Client: Which surface of the target does this nanobody cover?

Consultant: It covers a mostly helical patch, with some adjoining loop residues, on an ArnR1-like winged helix-turn-helix domain-containing protein from a Candidatus Bathyarchaeota archaeon. Nothing here comes from an assay: structures and effects on binding are all predicted.

Client: Here are the sequences, numbered sequentially along each chain, not by an antibody scheme.

Target: MRSLNERLRLARAVLRELNRQPLGRTNLEKKIVRRLDVHATHATFEGIFQYLVKSGYVQKSEPKHRAPYRITEKGKKLLEGLQS

Starting nanobody: QVQLVESGGGVVQPGRSLRLSCAASGFTSGVYTLGWYRQAPGKQRELVASILNVFDDKNYADSVKGRFTISRDNSKNTMYLQMNSLKPEDTAVYYCAKIEIRRGRTYDYWGQGTQVTVSS

Predicted structure:
């Protein structure tokens, strides 16, 4: 089980990247692992990402199947809290 | 505006149960906890139980673990504290609180409190 701090760190990484630009899920995962040297399994990333979508922190940029995701206003406020 | 209204306090005998409710309005985004704190006469206010809004992670004071359960119903914007196996040392004013972090600063919002008295 991932610790709370590790889950928050991953959530922060996702929100930071989507605050810079919309990205598809696969490209987002690659960028986080490579750029930020964040060790996360695919399952852990998917869990955090789906939580962020379900909770309204991120959403598809348009209503199409493979559309890139973007950060929402709710997500920007969460990111502010996570960046202390 | 964030508003917190507690209910459910009362006088009960040891070993009995009570359920506290906290109706919360004026939700904001960000990182925050919703929680229950208590203060007995002559003592400092202490954390009883809390839920972090991210991942709904829960935390309990050691003195209440296994007896108290915090939960929330997001559809009703209501938080609950189920208090089982109550003891005289649980006697206190119980406060519902929301503690937010925004741009590196903390903001506390408190209810008015509800009295819980456990006596034989």
């Amino acid at each position: 089980m991932r610790s709370l701090n590790e889950r928050l760190r991953l959530a922060r990484a996702v929100l930071r990247e989507l605050n810079r630009q919309p990205l598809g899920r696969t490209n987002l995962e690659k960028k986080i692992v490579r750029r930020l040297d964040v060790h996360a399994t695919h399952a852990t990333f998917e869990g955090i990402f789906q939580y962020l979508v379900k909770s309204g922190y991120v959403q598809k940029s348009e209503p199409k199947h493979r559309a890139p995701y973007r950060i929402t206003e709710k997500g920007k406020k969460l990111l502010e809290g996570l960046q202390s | 505006q964030v508003q917190l209204v507690e209910s459910g306090g009362g006088v009960v005998q040891p070993g009995r149960s009570l359920r506290l409710s906290c109706a919360a309005s004026g939700f904001t985004s960000g990182v925050y906890t919703l929680g229950w704190y208590r203060q007995a006469p002559g003592k400092q206010r202490e954390l009883v139980a809390s839920i972090l809004n991210v991942f709904d992670d829960k935390n309990y004071a050691d003195s209440v673990k296994g007896r108290f359960t915090i939960s929330r119903d997001n559809s009703k914007n209501t938080m609950y504290l189920q208090m089982n196996s109550l003891k005289p040392e649980d006697t206190a004013v119980y406060y519902c609180a929301k503690i937010e972090i925004r741009r590196g600063r903390t903001y506390d919002y408190w209810g008015q409190g509800t009295q819980v008295t456990v006596s034989s």

How do they meet?

Consultant: In the binder's CDR1, Ser29 rests against target Lys77, and Val31 against target Leu82. In CDR2, Leu52 touches target Leu4, Val54 touches target Leu8, and Phe55 lies among target Leu4, Arg7, Leu8, Ile48 and Tyr51. Binder Asn53 and Phe55 both make backbone hydrogen bonds to that tyrosine. Salt bridges join binder Asp57 to target Arg7, and Arg103 of CDR3 to target Glu80.

Client: Call the best design so far the parent. What does V31L do in CDR1?

Consultant: The calculation strongly favors it. Valine reaches only target Leu82, while the longer leucine also meets Leu78 and Gly81. The added nonpolar contact probably outweighs the loss of the hydrogen bond between binder Asn53 and target Tyr51. This mutant becomes the parent.

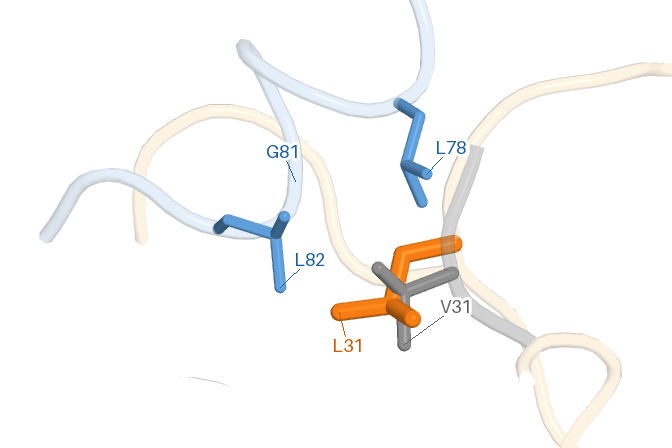
V31L beside target Leu78, Gly81 and Leu82, with the old side chain gray, the new one orange and target residues blue. Throughout, dashed lines are the polar contacts of just the one model drawn; the text follows the consensus of the predictions, so the two can differ.

Client: What about V54T in CDR2?

Consultant: The predicted effect is strongly negative. In the parent, Val54 sits against target Leu8, Tyr51 and Leu78, but the mutant cannot be placed reliably. Threonine keeps the shape and swaps a methyl for a hydroxyl, which suggests that this greasy spot tolerates polarity poorly.

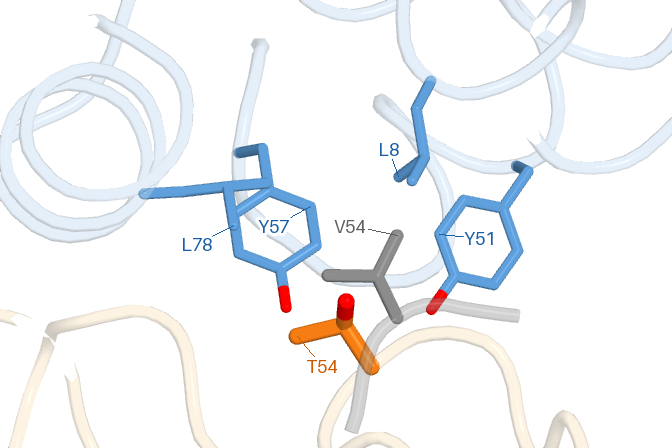
V54T laid onto the parent's pose, with target Leu8, Tyr51 and Leu78.

Client: And D57T, in the same loop?

Consultant: It is predicted to be harmless, though no gain, so the parent stays. Threonine still touches target Leu4 but gives up the salt bridge to Arg7. Binder Asn53 regains its hydrogen bond to target Tyr51, while binder Val54 loses contact with that ring. The salt bridge appears dispensable.

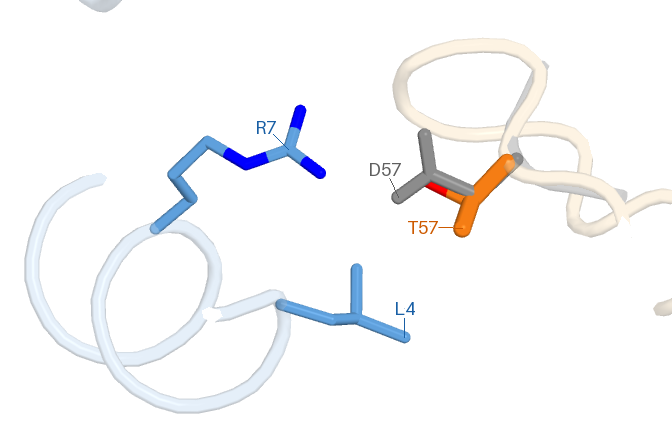
D57T beside target Leu4 and Arg7.

Client: How does F55I, also in CDR2, fare?

Consultant: It is far inferior by the score. The parent's phenyl ring nestles among target Arg7, Leu8, Ile48 and Tyr51, and isoleucine yields no dependable pose. It is hydrophobic too, but its smaller, branched side chain probably cannot fill the space of a flat ring.

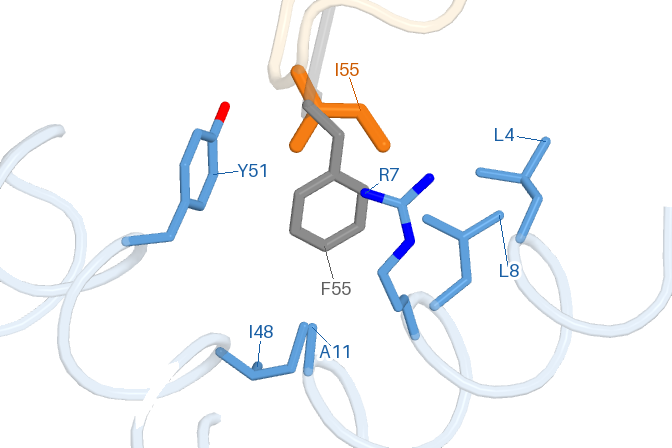
F55I laid onto the parent's pose, with target Arg7, Leu8, Ile48 and Tyr51.

Client: What happens with F55N?

Consultant: The calculation heavily disfavors it, and the binder's position becomes uncertain. A small amide would be a poor substitute against target Leu8 and Ile48, covering less surface and being costly to remove from water.

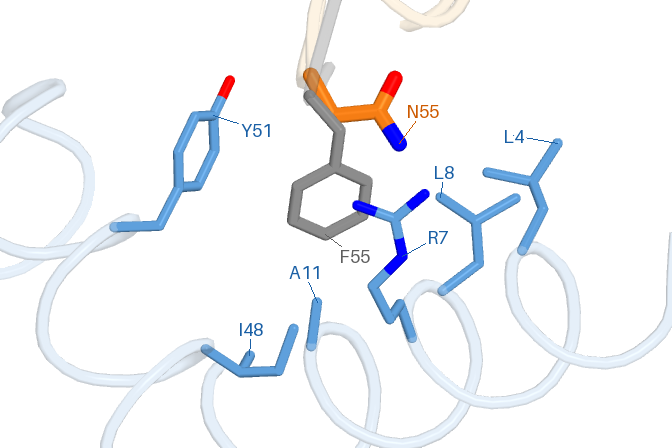
F55N superimposed on the parent's pose, with target Arg7, Leu8, Ile48 and Tyr51.

Client: And N53Y, nearby in CDR2?

Consultant: That mutation is predicted to be very harmful. Asn53 only grazes target Tyr51 and Tyr57, and the mutant has no trustworthy pose, so contacts do not explain the loss. Asparagine may support the loop's shape, or tyrosine may be too bulky.

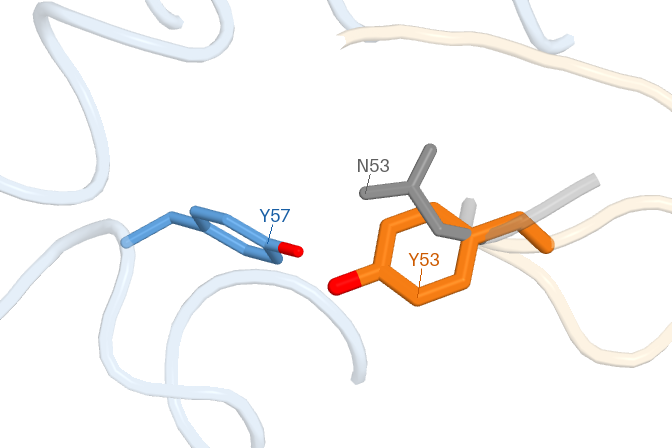
N53Y beside target Tyr57.

Client: What does R103P do in CDR3?

Consultant: It has a large negative predicted effect. Arg103 holds target Glu80 through both a salt bridge and a hydrogen bond between backbones, whereas the mutant finds no clear placement. Proline lacks the charge and the backbone NH, and it restricts the loop. Any of these could be responsible.

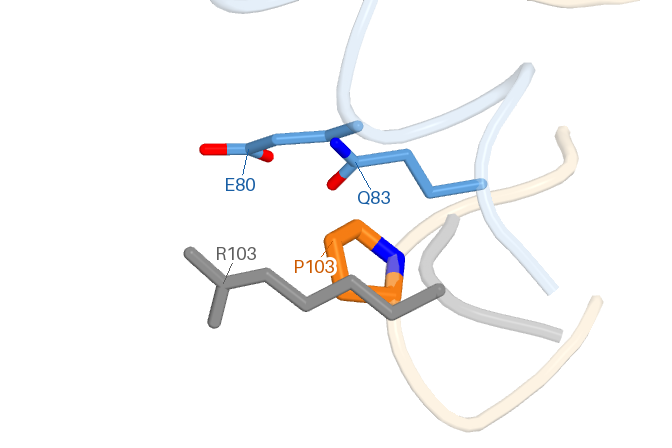
R103P laid onto the parent's pose, with target Glu80 and Gln83.

Client: Back in CDR2, what about V54Q?

Consultant: By the score it is much inferior. Valine's fit against target Leu8, Tyr51 and Leu78 gives way to an unresolved binding mode. Glutamine and threonine differ in size but are both polar, so this position seems to prefer a nonpolar side chain.

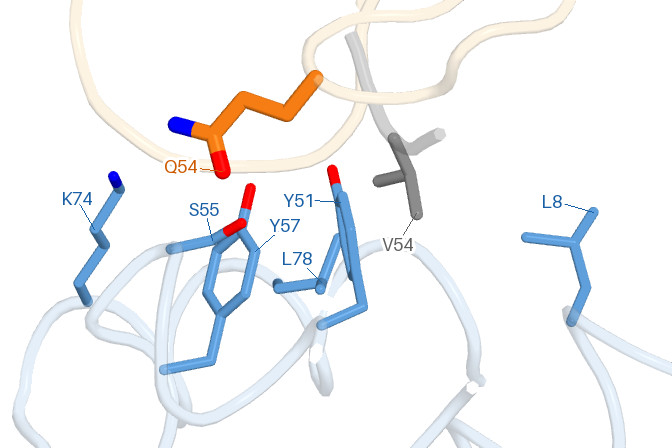
V54Q superimposed on the parent's pose, with target Leu8, Tyr51, Tyr57 and Leu78.

Client: How does F55Y compare with the parent?

Consultant: It is strongly disfavored by the calculation, and no credible complex emerges. The ring is retained, so the added hydroxyl is the likely problem. Among target Leu8, Ile48 and Tyr51, it may lack room or a hydrogen-bond partner.

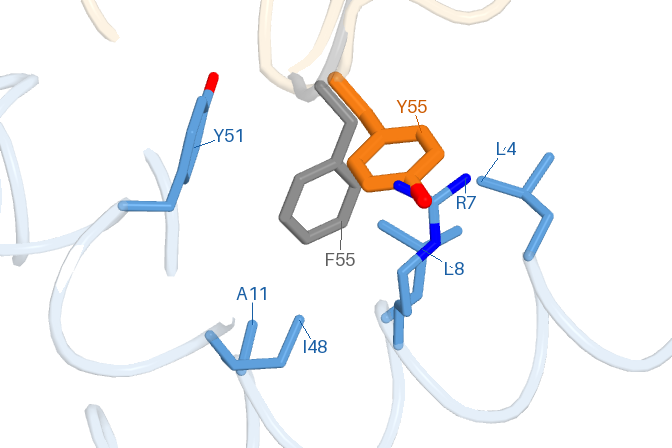
F55Y laid onto the parent's pose, with target Leu8, Ala11, Ile48 and Tyr51.

Client: And F55G?

Consultant: The predicted effect is sharply negative, with no settled pose. Glycine leaves no side chain to meet target Arg7, Leu8, Ile48 and Tyr51, and it may also loosen the backbone that hydrogen-bonds to that tyrosine.

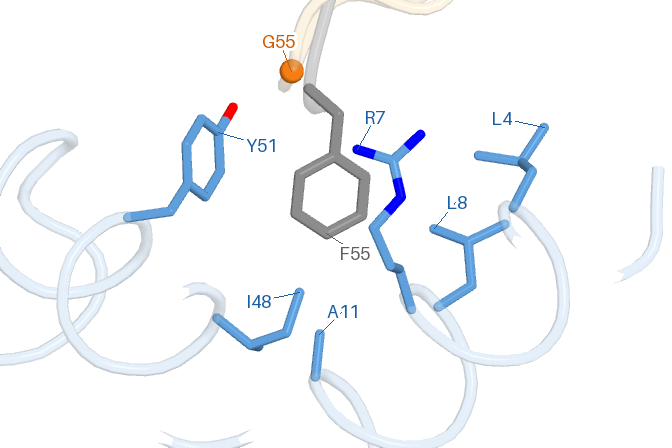
F55G superimposed on the parent's pose, with target Arg7, Leu8, Ile48 and Tyr51.

Client: What does L31W do in CDR1?

Consultant: It is predicted to be highly harmful. Leucine lies against target Leu78, Gly81 and Leu82, while the tryptophan mutant cannot be positioned with confidence. The indole is presumably too large to sit so close to the helix.

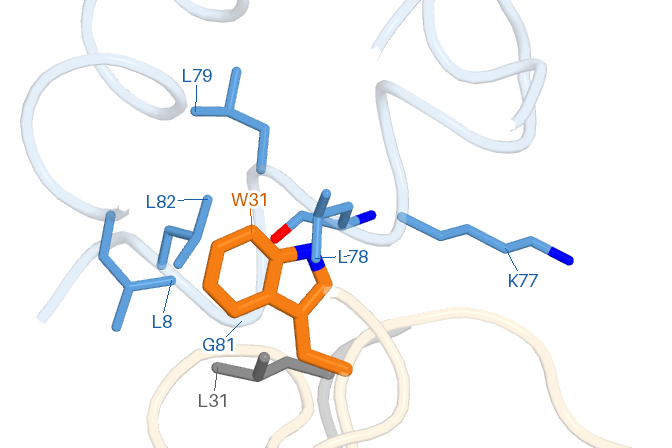
L31W laid onto the parent's pose, with target Leu78, Gly81 and Leu82.

Client: And G30I, next door?

Consultant: This mutant is far inferior by the score. Glycine scarcely reaches target Lys77 and Leu78, and isoleucine presses against both, so the contacts do not account for the result. Perhaps the loop needs a backbone conformation that glycine adopts easily. More contact does not guarantee a better design.

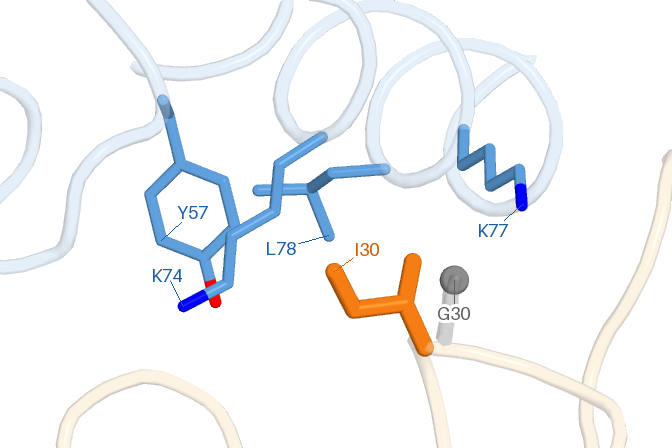
G30I beside target Tyr57, Lys74, Lys77 and Leu78.

Client: What about F55L in CDR2?

Consultant: The calculation disfavors it by a wide margin. No reliable arrangement replaces the ring's contacts with target Arg7, Leu8, Ile48 and Tyr51. As with isoleucine, hydrophobicity seems insufficient without phenylalanine's size and flat shape.

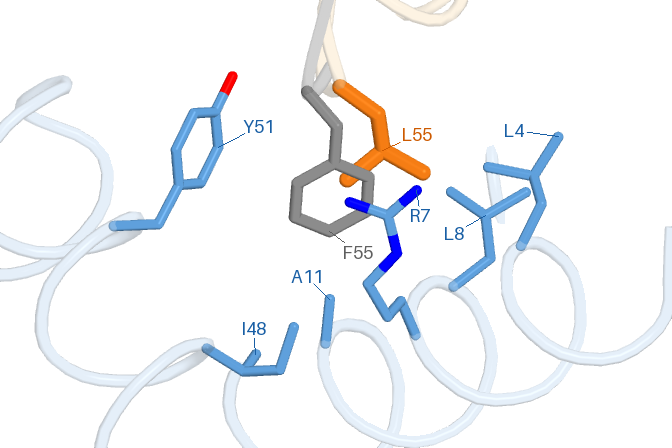
F55L laid onto the parent's pose, with target Arg7, Leu8, Ile48 and Tyr51.

Client: How does L31I fare in CDR1?

Consultant: Its predicted effect is strongly negative, and its pose is doubtful. Isoleucine matches leucine in size but branches nearer the backbone, which may keep it from spanning target Leu78, Gly81 and Leu82.

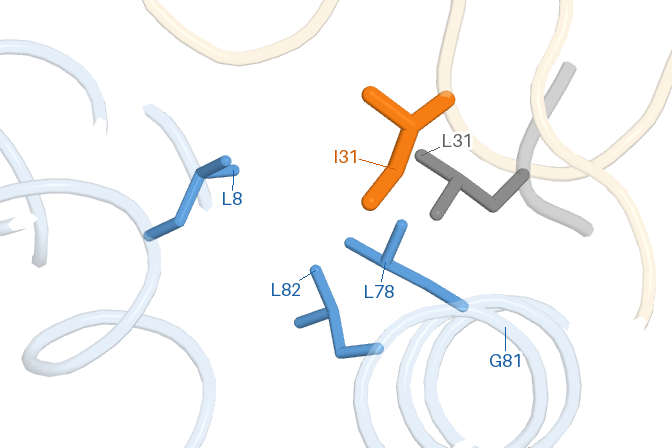
L31I beside target Leu8, Leu78, Gly81 and Leu82.

Client: What about I101R in CDR3?

Consultant: It is predicted to be helpful, and this mutant becomes the parent, keeping V31L. Isoleucine just brushes target Gly81, and arginine just brushes Gly81 and Gln83, while binder Val54 loses contact with target Leu8. These changes do not explain the gain. A flexible, charged side chain may simply suit the edge of the interface better.

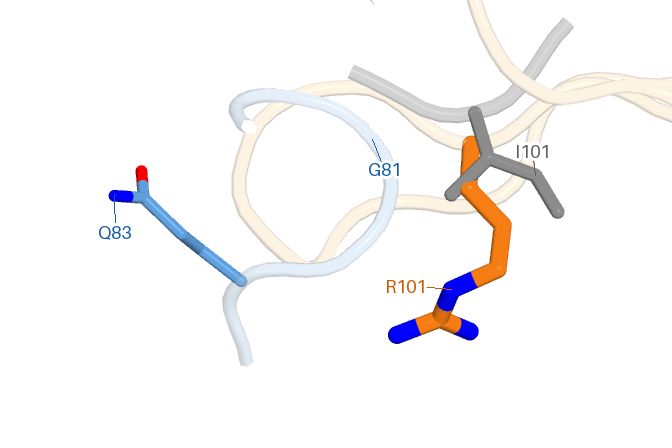
I101R beside target Gly81 and Gln83.

Client: On that parent, what does L31T do?

Consultant: The mutant is much inferior by the score, with no convincing pose. Threonine is shorter and more polar than leucine, so it probably covers target Leu78, Gly81 and Leu82 poorly.

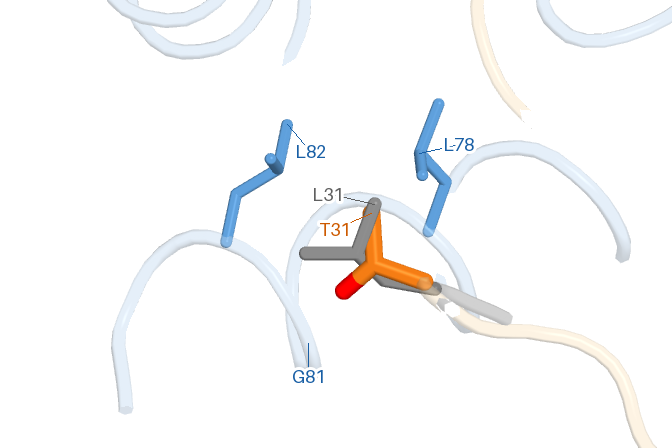
L31T beside target Leu78, Gly81 and Leu82.

Client: And L31N?

Consultant: It is predicted to be very harmful. Asparagine touches target Gly81 and hydrogen-bonds to its backbone, but loses Leu78 and Leu82. Binder Val54 also trades target Tyr51 for Leu8. The new hydrogen bond apparently cannot repay the lost hydrophobic contact.

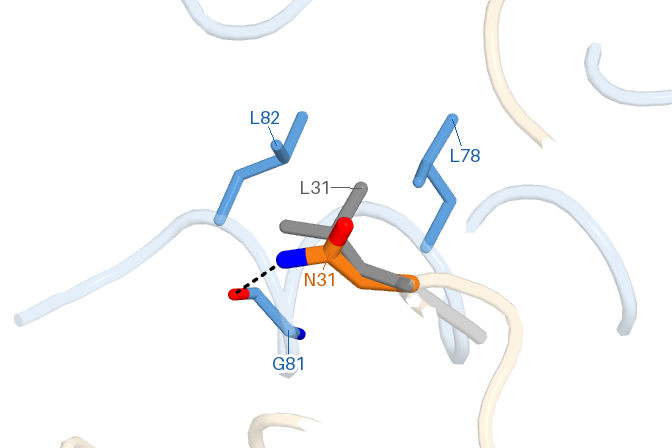
L31N beside target Leu78, Gly81 and Leu82.

Client: What about L31V, which restores the starting residue?

Consultant: The calculation strongly disfavors it. Valine keeps target Leu82 but loses Leu78 and Gly81. Binder Val54 also parts from target Leu78, and binder Arg103 loses its salt bridge to target Glu80. Leucine's reach seems to matter with either residue at binder position 101.

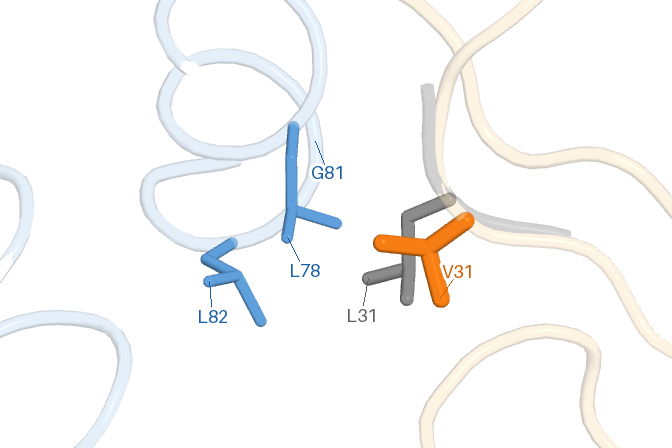
L31V beside target Leu78, Gly81 and Leu82.

Client: And D57Y in CDR2?

Consultant: The predicted effect is about neutral, and the parent stays. The new tyrosine keeps the contact with target Leu4 without the salt bridge to Arg7, and binder Val54 gains contact with the target's own Tyr57. As with threonine, the negative charge looks optional.

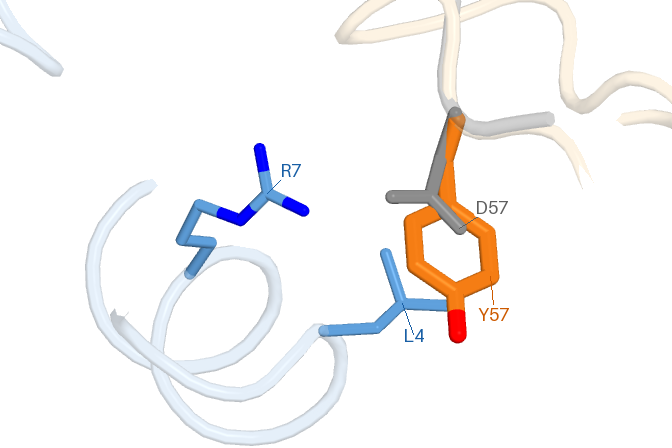
D57Y beside target Leu4 and Arg7.

Client: Which design is best overall?

Consultant: The one carrying V31L and I101R. It is far superior to the start by the score, though its predicted interface is only moderately confident.

Final nanobody: QVQLVESGGGVVQPGRSLRLSCAASGFTSGLYTLGWYRQAPGKQRELVASILNVFDDKNYADSVKGRFTISRDNSKNTMYLQMNSLKPEDTAVYYCAKIERRRGRTYDYWGQGTQVTVSS

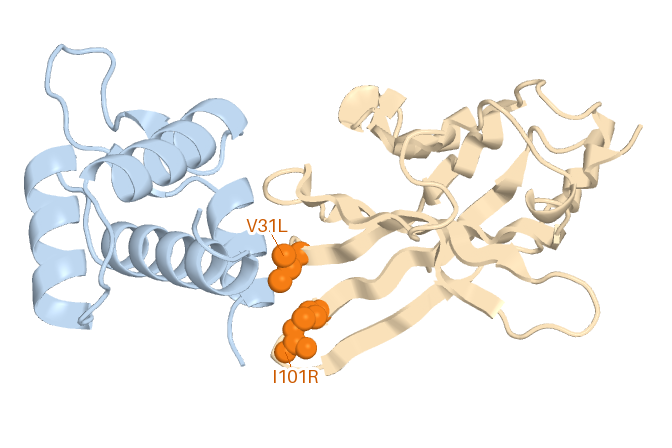
The final complex, with the target pale blue, the binder pale orange and the V31L and I101R side chains as orange spheres.

Client: So what does this target want from a binder?

Consultant: The predictions favor closely fitted hydrophobic side chains: binder Leu31 against target Leu78, Gly81 and Leu82; binder Val54 against target Tyr51 and Leu78; and binder Phe55 among target Arg7, Leu8, Ile48 and Tyr51. Around these, they favor arginine over isoleucine at binder position 101, and keeping Arg103 opposite target Glu80, although proline is the only alternative examined there. Binder position 57 is permissive, with aspartate, threonine and tyrosine all touching target Leu4.

On the binder, the predictions argue against polar residues at 31, 54 and 55, and against changing the size or shape of Leu31 or Phe55, even to a close relative. They also disfavor bulky replacements for Gly30 and Asn53, although those residues hardly meet the target.